Designing a minibinder for an archaeal AraC effector-binding domain

This site asks a binder to cover nonpolar and aromatic side chains while accommodating the acidic and basic groups among them, across helices, strands and loops. The target is a domain of an archaeal AraC effector-binding domain-containing protein, and the binder has 78 residues. All structures and binding outcomes here come from computational prediction, not from measurement.

Target sequence: MITTEEQPSAAIREKVRHADIAAAIGRAYGELGEFMARRGLRMVGPPFVYYHSWTGDETDLECGFPVEEPFEGEGRIRPFTLPSVKVVTGVHVGPYHRLMETYSDMERWMRSQGYEPSGRMWERYLNEPGKVPDEKLMTEIFWEIR

Starting binder: MLKNYTKYRARAYVRPEPDPVEVNVYVDEDKSVVYFEYSDGELTRVDAEYDAEENKLYEKDLGYFEIDLNTAEEVPID

Folding the sequences together gives this model.
């Protein structure tokens, strides 16, 4: 569908069990926000979660804030570049708990077109929960294809 | 043992995995809290919301899991 452009970011990578995912993401964004403020780094686009793998009881994910300029890492906050890869992309409008409906639709469409998913994907959160009704939340999905 | 909880074996979706997985969970009487039981026996508590129209439970904050209670089979505690 499209080829993405590389996007540098400040990110935290974690392997987490299913029940811990939301809390881990919340803590990661809190740490990243404090880091960005201390270093004077500006977030140049929406925050994201990149999924490296999801097997068994665990998901290997990386939470990030896109940045414009290089920086030195601090503790578990490291530079991470969102890759330039071929993706099928979509925008989910609505509550996060319905995201799996959009994933199912995207997977079905990819199969109908003969696209083969690579097992890597990421989400960009285009607006904030609590600032808009859940029905208006916008989540951009990037699903890597071979 | 957890009081006022029912233990289920059910199918769940956990984002970003598109295929459902089988889970063992303890669900409270009000369907507002779920404990996931892992292979090592550890229980992890998470807040949930119940959708009565579809009979499903969702992870409350970011919607990371969805448990379809229509697939749920009640299992003995102990």
């Amino acid at each position: 569908m499209i080829t993405t452009e590389e996007q540098p970011s400040a990110a935290i990578r974690e392997k987490v069990r299913h029940a811990d995912i939301a809390a881990a993401i919340g803590r990661a964004y809190g740490e990243l926000g404090e880091f960005m403020a201390r270093r004077g780094l500006r977030m140049v686009g929406p925050p994201f979660v990149y999924y490296h793998s999801w097997t068994g009881d665990e998901t290997d994910l990386e939470c990030g804030f896109p940045v414009e300029e290089p920086f030195e890492g601090e503790g578990r906050i490291r530079p991470f570049t969102l890759p330039s890869v071929k993706v099928v992309t979509g925008v989910h409008v609505g509550p996060y708990h319905r995201l799996m409906e959009t994933y199912s639709d995207m997977e079905r469409w990819m199969r109908s077109q003969g696209y083969e998913p690579s097992g890597r994907m990421w989400e960009r959160y285009l607006n904030e929960p609590g600032k808009v009704p859940d029905e208006k939340l916008m989540t951009e999905i990037f699903w890597e294809i071979r | 043992m957890l009081k006022n909880y029912t233990k289920y074996r059910a199918r769940a979706y956990v984002r970003p995995e598109p295929d459902p997985v089988e889970v063992n969970v303890y669900v409270d009487e009000d369907k507002s809290v779920v404990y996931f039981e892992y292979s090592d026996g550890e229980l992890t508590r998470v807040d949930a919301e119940y959708d009565a129209e579809e009979n499903k439970l969702y992870e409350k904050d970011l919607g990371y899991f969805e448990i379809d209670l229509n697939t749920a089979e009640e299992v003995p505690i102990d």

At the start, the binder loop around R15 and P16 lies against target L99, M100, Y51 and W54, while binder L62 and Y64 cover target I25 and its neighbors. Each trial makes a pair of substitutions in the incumbent, the best design so far. Target residues are labeled as such, and all others belong to the binder.

Trial 1 makes E17Q and V21I, and predicted affinity increases relative to the starting design. Loop residue 17 loses its charge and its hydrogen bond to target W54 but still rests on that ring, and the larger I21, on a strand, now grazes target H18. P18 shifts from target W143 to W54, Y13 leaves target M100, and D19 is no longer near target E107. Relief of that like-charge pairing may contribute. The variant becomes the incumbent.

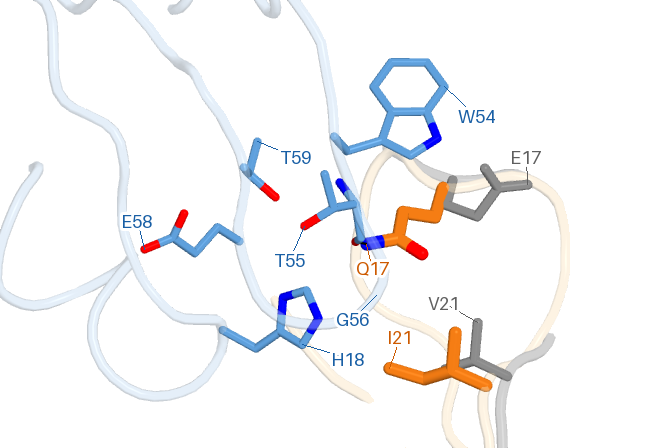
E17Q and V21I near target H18, W54 and T55, with old side chains gray, new ones orange and target residues blue. The close-ups each come from a single predicted structure, whose polar contacts are dashed; the text goes by what most predictions agree on, which may be fewer bonds.

Trial 2, S39H with V46L, is flagged as a possible no-op for predicted affinity. The loop serine's hydrogen bond to target D57 gives way to a glancing histidine contact, leucine meets target A19 as valine does, and F65 gains contact with target H18. These changes may be minor or may cancel. The incumbent stays.

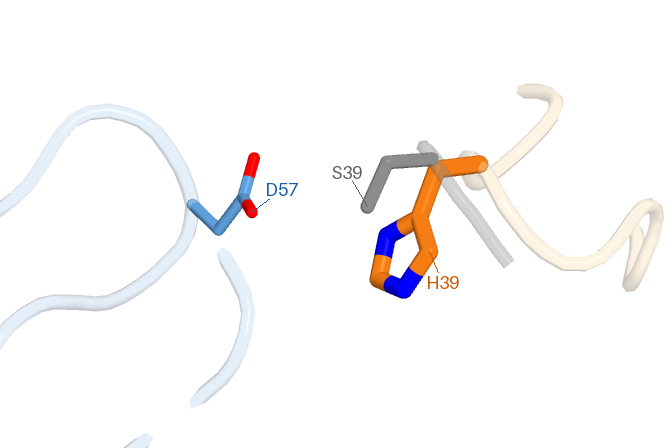
S39H beside target D57.

In trial 3, the V14N and R15F variant's predicted binding falls far below the incumbent's. The variant cannot be placed reliably on the target. In the incumbent, V14 ends a strand against target H18, and R15 runs along target L99, M100 and Y103 while forming a salt bridge with target E123. Phenylalanine cannot supply that charge and asparagine makes position 14 polar, so either could be responsible. Both are dropped.

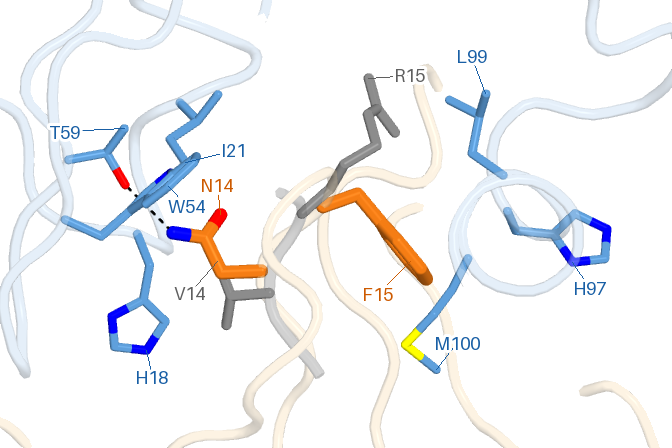
R15F and V14N among target H18, L99 and M100.

After Y58V and E59Y in trial 4, predicted affinity decreases sharply. No dependable complex emerges, and the pair is discarded. These strand positions normally hold Y58 against target H97 and E59 at the fringe of target A22. Valine may be too short to reach the histidine, or tyrosine too bulky beside the target helix.

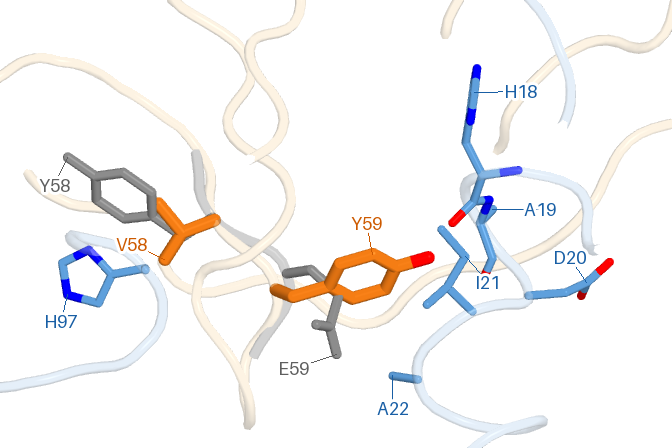
E59Y and Y58V overlaid on the incumbent's pose, near target A22 and H97.

Trial 5, R15Q with P16Q, is flagged for a possible large loss of predicted affinity. The binding mode becomes uncertain. Besides removing the salt bridge to target E123, the pair replaces a proline nestled among target Y51, W54, Y103 and M121. A rigid, nonpolar ring plausibly suits that aromatic pocket better than a flexible amide. The incumbent stands.

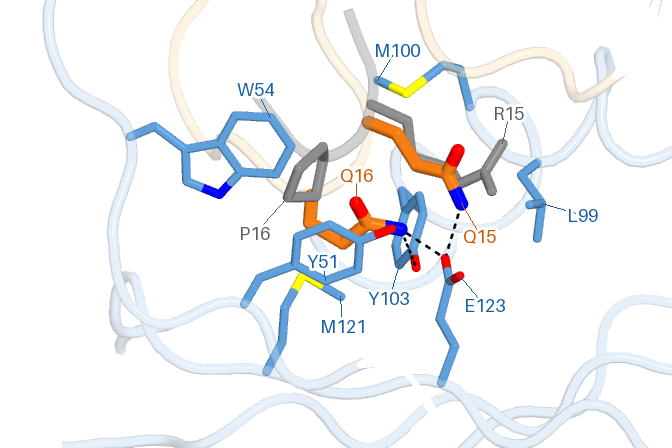
R15Q and P16Q with target Y51, W54, Y103 and E123.

The L62Q and E66N variant of trial 6 underperforms the incumbent in predicted binding. The loop leucine covers target A22, I25 and Y96, whereas glutamine keeps only A22 and hydrogen-bonds to its backbone. N66 turns a marginal contact with target H97 into a backbone hydrogen bond, and D19 returns to the vicinity of target E107. The new hydrogen bonds apparently fail to repay the lost nonpolar cover and renewed repulsion. Neither substitution is kept.

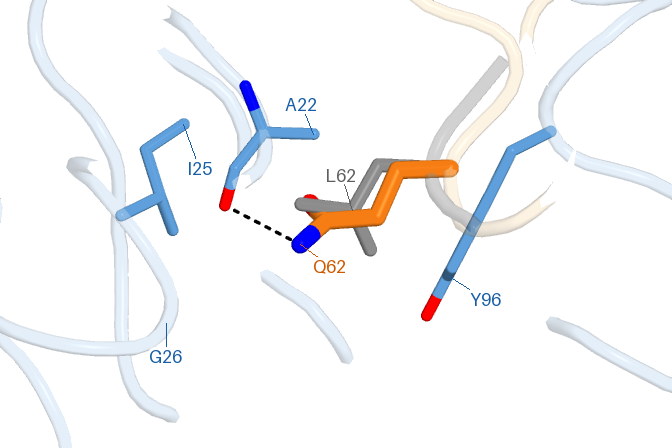
L62Q facing target A22, I25 and Y96.

With P18W and Y38T in trial 7, computed affinity drops steeply. Tryptophan extends the loop's contact from target W54 to target E107, M121 and W143. On its strand, threonine retains target R17 but loses the tyrosine's contact with target D57 and its hydrogen bond to the backbone of target A19. The added bulk does not rescue the pair, and losing the proline may itself loosen the loop. The variant is set aside.

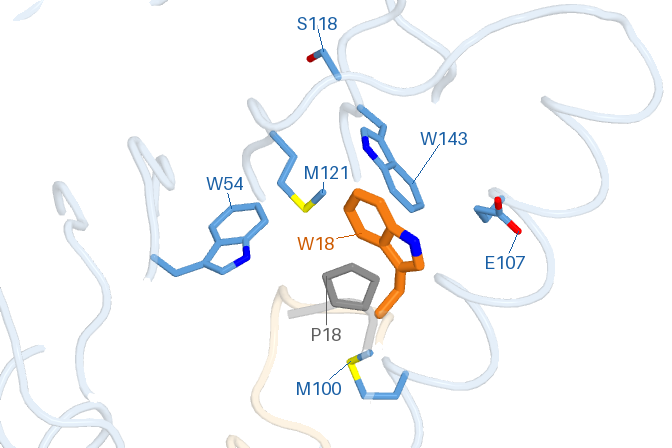
P18W among target W54, E107, M121 and W143.

Trial 8 pairs Y38K with V46R and is flagged for a possible major loss of predicted affinity. Its position on the target is unresolved. The incumbent has Y38 against target R17 and V46 on target A19, so the substitutions would put positive charge beside an arginine and over a small nonpolar residue. Either could be unfavorable, and neither is retained.

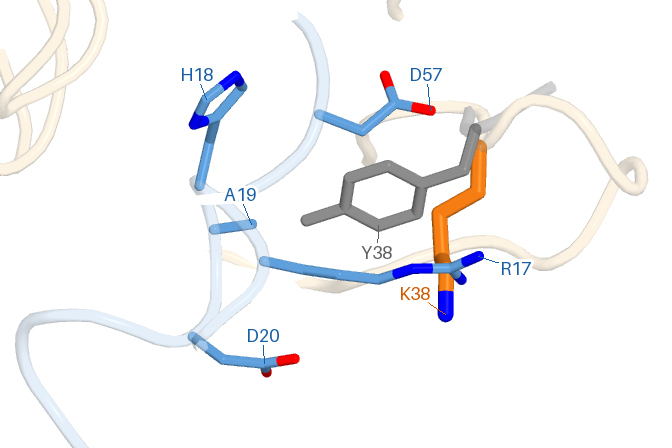
Y38K overlaid on the incumbent's pose, near target R17, A19 and D57.

In trial 9, the E42K and Y58H variant's modeled binding trails the incumbent's by a wide margin. No trustworthy arrangement is found. E42, on a strand, forms a salt bridge with target R17, which lysine would turn into repulsion, and histidine offers target H97 a smaller ring than tyrosine does. The charge reversal is a natural suspect, though it is not tested alone. The incumbent remains.

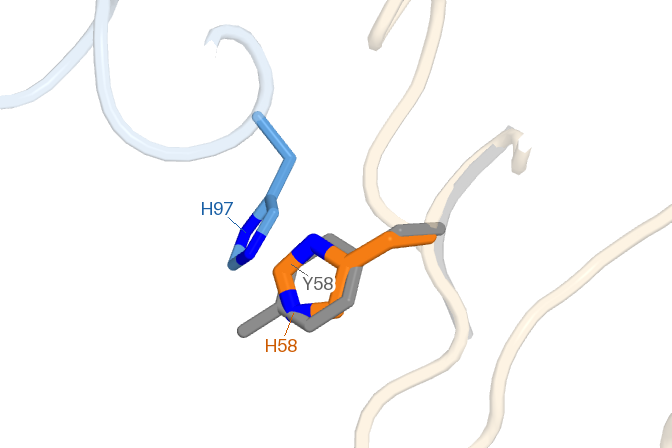
Y58H overlaid on the incumbent's pose, beside target H97.

Following I21T and E59W in trial 10, predicted affinity decreases greatly. The variant has no well-defined docking and is rejected. I21 and E59 only brush target H18 and A22 respectively, so their contacts explain little. As in trial 4, a large aromatic at position 59 may crowd the target helix.

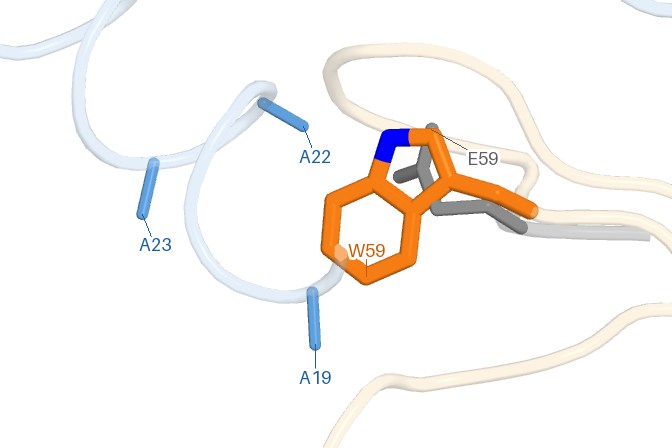
E59W overlaid on the incumbent's pose, near target A19, A22 and A23.

Trial 11, V46W with D61P, is flagged for a possible large drop in predicted affinity. Despite its size, tryptophan only skims target A19, where valine sits snugly, and proline loses the aspartate's faint contact with target Y96. Proline might also distort the loop carrying L62 and Y64. The pair is not adopted.

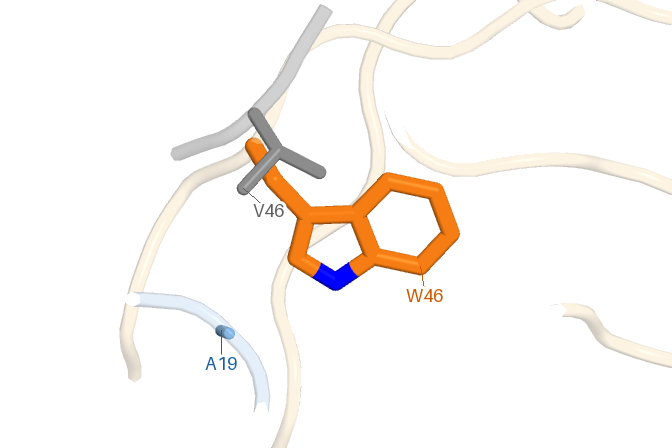
V46W beside target A19.

The R15E and Q17L variant of trial 12 falls far short of the incumbent in predicted binding. Its placement is unreliable. Glutamate would face target E123 with a like charge in place of a salt bridge, while leucine removes the amide next to target W54. The reversal fits the earlier losses involving R15, although Q17L may contribute. Both are dropped.

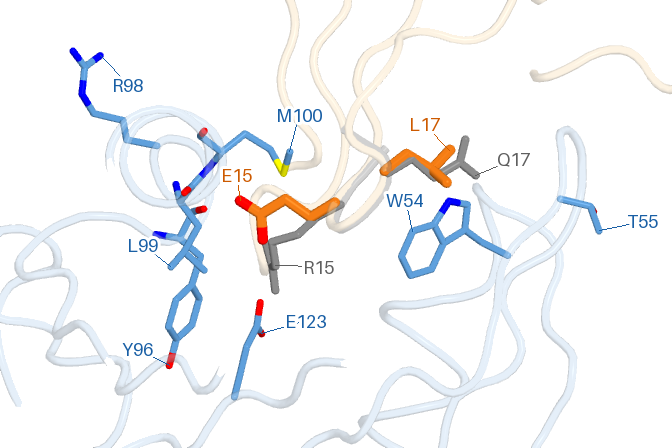
R15E and Q17L overlaid on the incumbent's pose, near target W54, M100 and E123.

With Y13Q and Y38N in trial 13, predicted affinity increases. Q13, on the first strand, reaches target M100, which the incumbent's tyrosine does not steadily touch. N38 keeps target R17 but gives up target D57 and the backbone bond to target A19, and S39 loses its hydrogen bond to target D57. The contacts do not readily explain the gain. Since T38 loses the same contacts in trial 7, P18W becomes the likelier cause of that decline. This variant is the new incumbent.

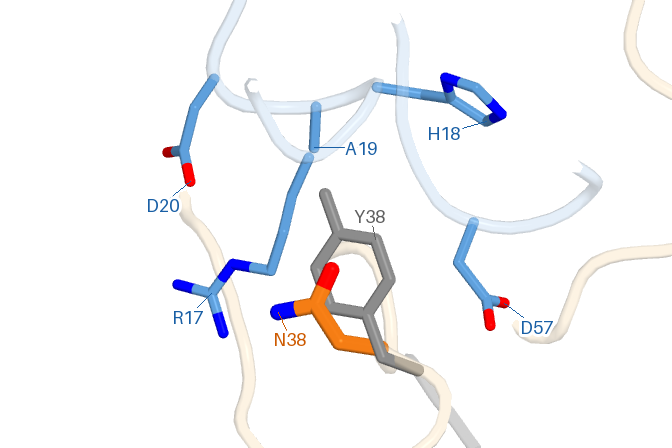
Y38N near target R17, A19 and D57.

Trial 14, D61E with F65L, is flagged for a possible gain in predicted affinity. Loop residue 61 only grazes target Y96 in either form, strand residue 65 has no consistent target contact, and Q17 loses a hydrogen bond to the backbone of target T55. The contacts leave the improvement unexplained. Both substitutions are carried forward.

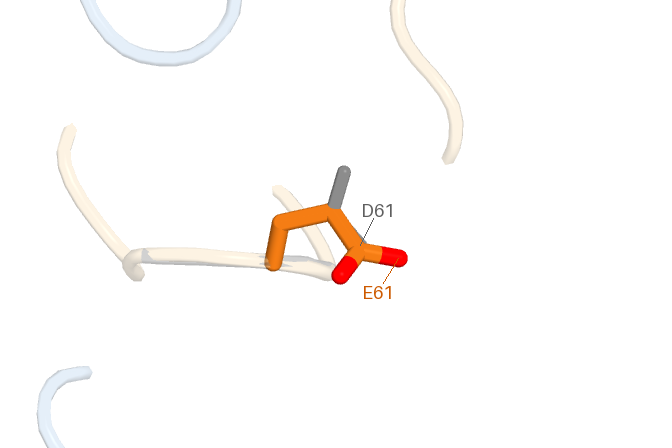
D61E, with no target residue close enough to draw.

In trial 15, the V14D and E42Q variant's computed binding is far weaker than the incumbent's. No convincing complex forms. Aspartate puts charge where valine meets target H18, and glutamine gives up the salt bridge to target R17. Both positions also feature in earlier losing pairs, so the blame cannot be divided. The incumbent is unchanged.

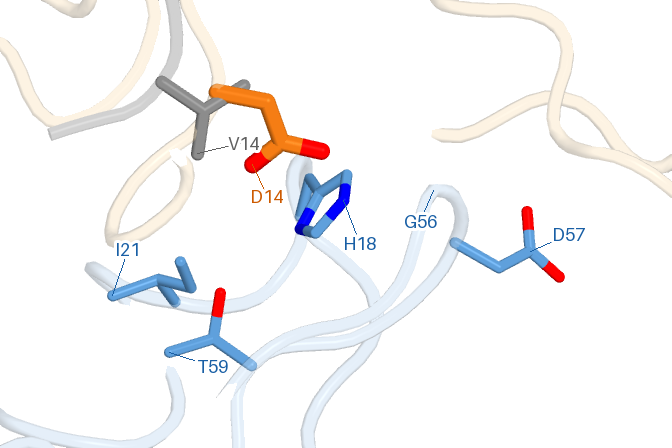
V14D overlaid on the incumbent's pose, near target H18, I21 and D57.

After R15E and P16V in trial 16, predicted affinity decreases heavily. The binder again lacks a reliable position. The incumbent's R15 hydrogen-bonds to the backbone of target Y96 as well as pairing with target E123, and glutamate can reproduce neither. Valine stays nonpolar among target Y51, W54 and Y103 but lacks proline's backbone constraint. The pair is discarded.

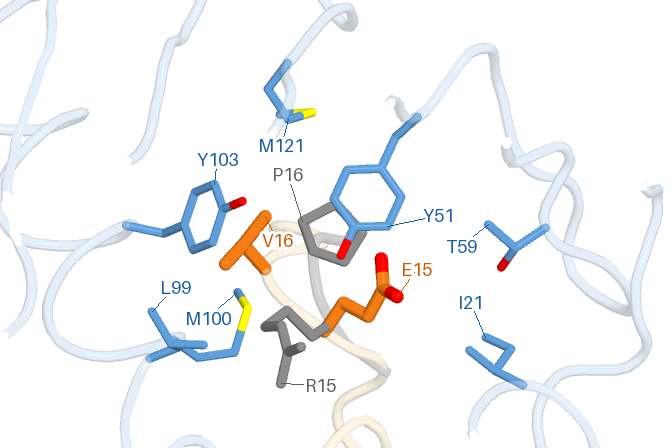
R15E and P16V overlaid on the incumbent's pose, near target Y51, M100 and Y103.

The best design overall comes from trial 14 and carries Y13Q, E17Q, V21I, Y38N, D61E and F65L. Its predicted binding is far better than that of the starting design, and its interface is modeled with confidence.

Final binder: MLKNYTKYRARAQVRPQPDPIEVNVYVDEDKSVVYFENSDGELTRVDAEYDAEENKLYEKELGYLEIDLNTAEEVPID

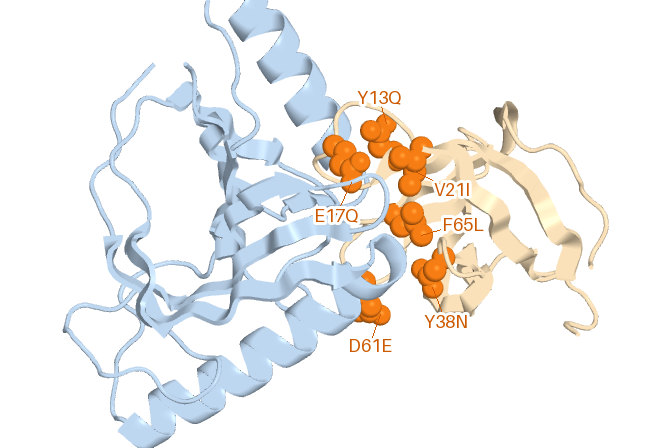
The final complex, with the target pale blue, the binder pale orange and side chains that differ from the start as orange spheres.

Because substitutions come in pairs, preferences at single positions remain inferences. The predictions favor an arginine at 15 that lies along target L99 and M100 and pairs with target E123, followed by a proline in the pocket of target Y51, W54, Y103 and M121. They favor valine at 14 against target H18, tyrosine at 58 against target H97, and leucine at 62 over target A22, I25 and Y96. Acidic D40 and E42 pair with target R17, and Y64 covers target I21 and I25 and hydrogen-bonds to target Y51, although positions 40 and 64 are never varied. Neutral amides suit positions 13, 17 and 38. The predictions disfavor removing or reversing the charge at 15 or 42, making 14 or 62 polar, replacing the proline at 16 or 18, and placing large aromatics at 46 or 59.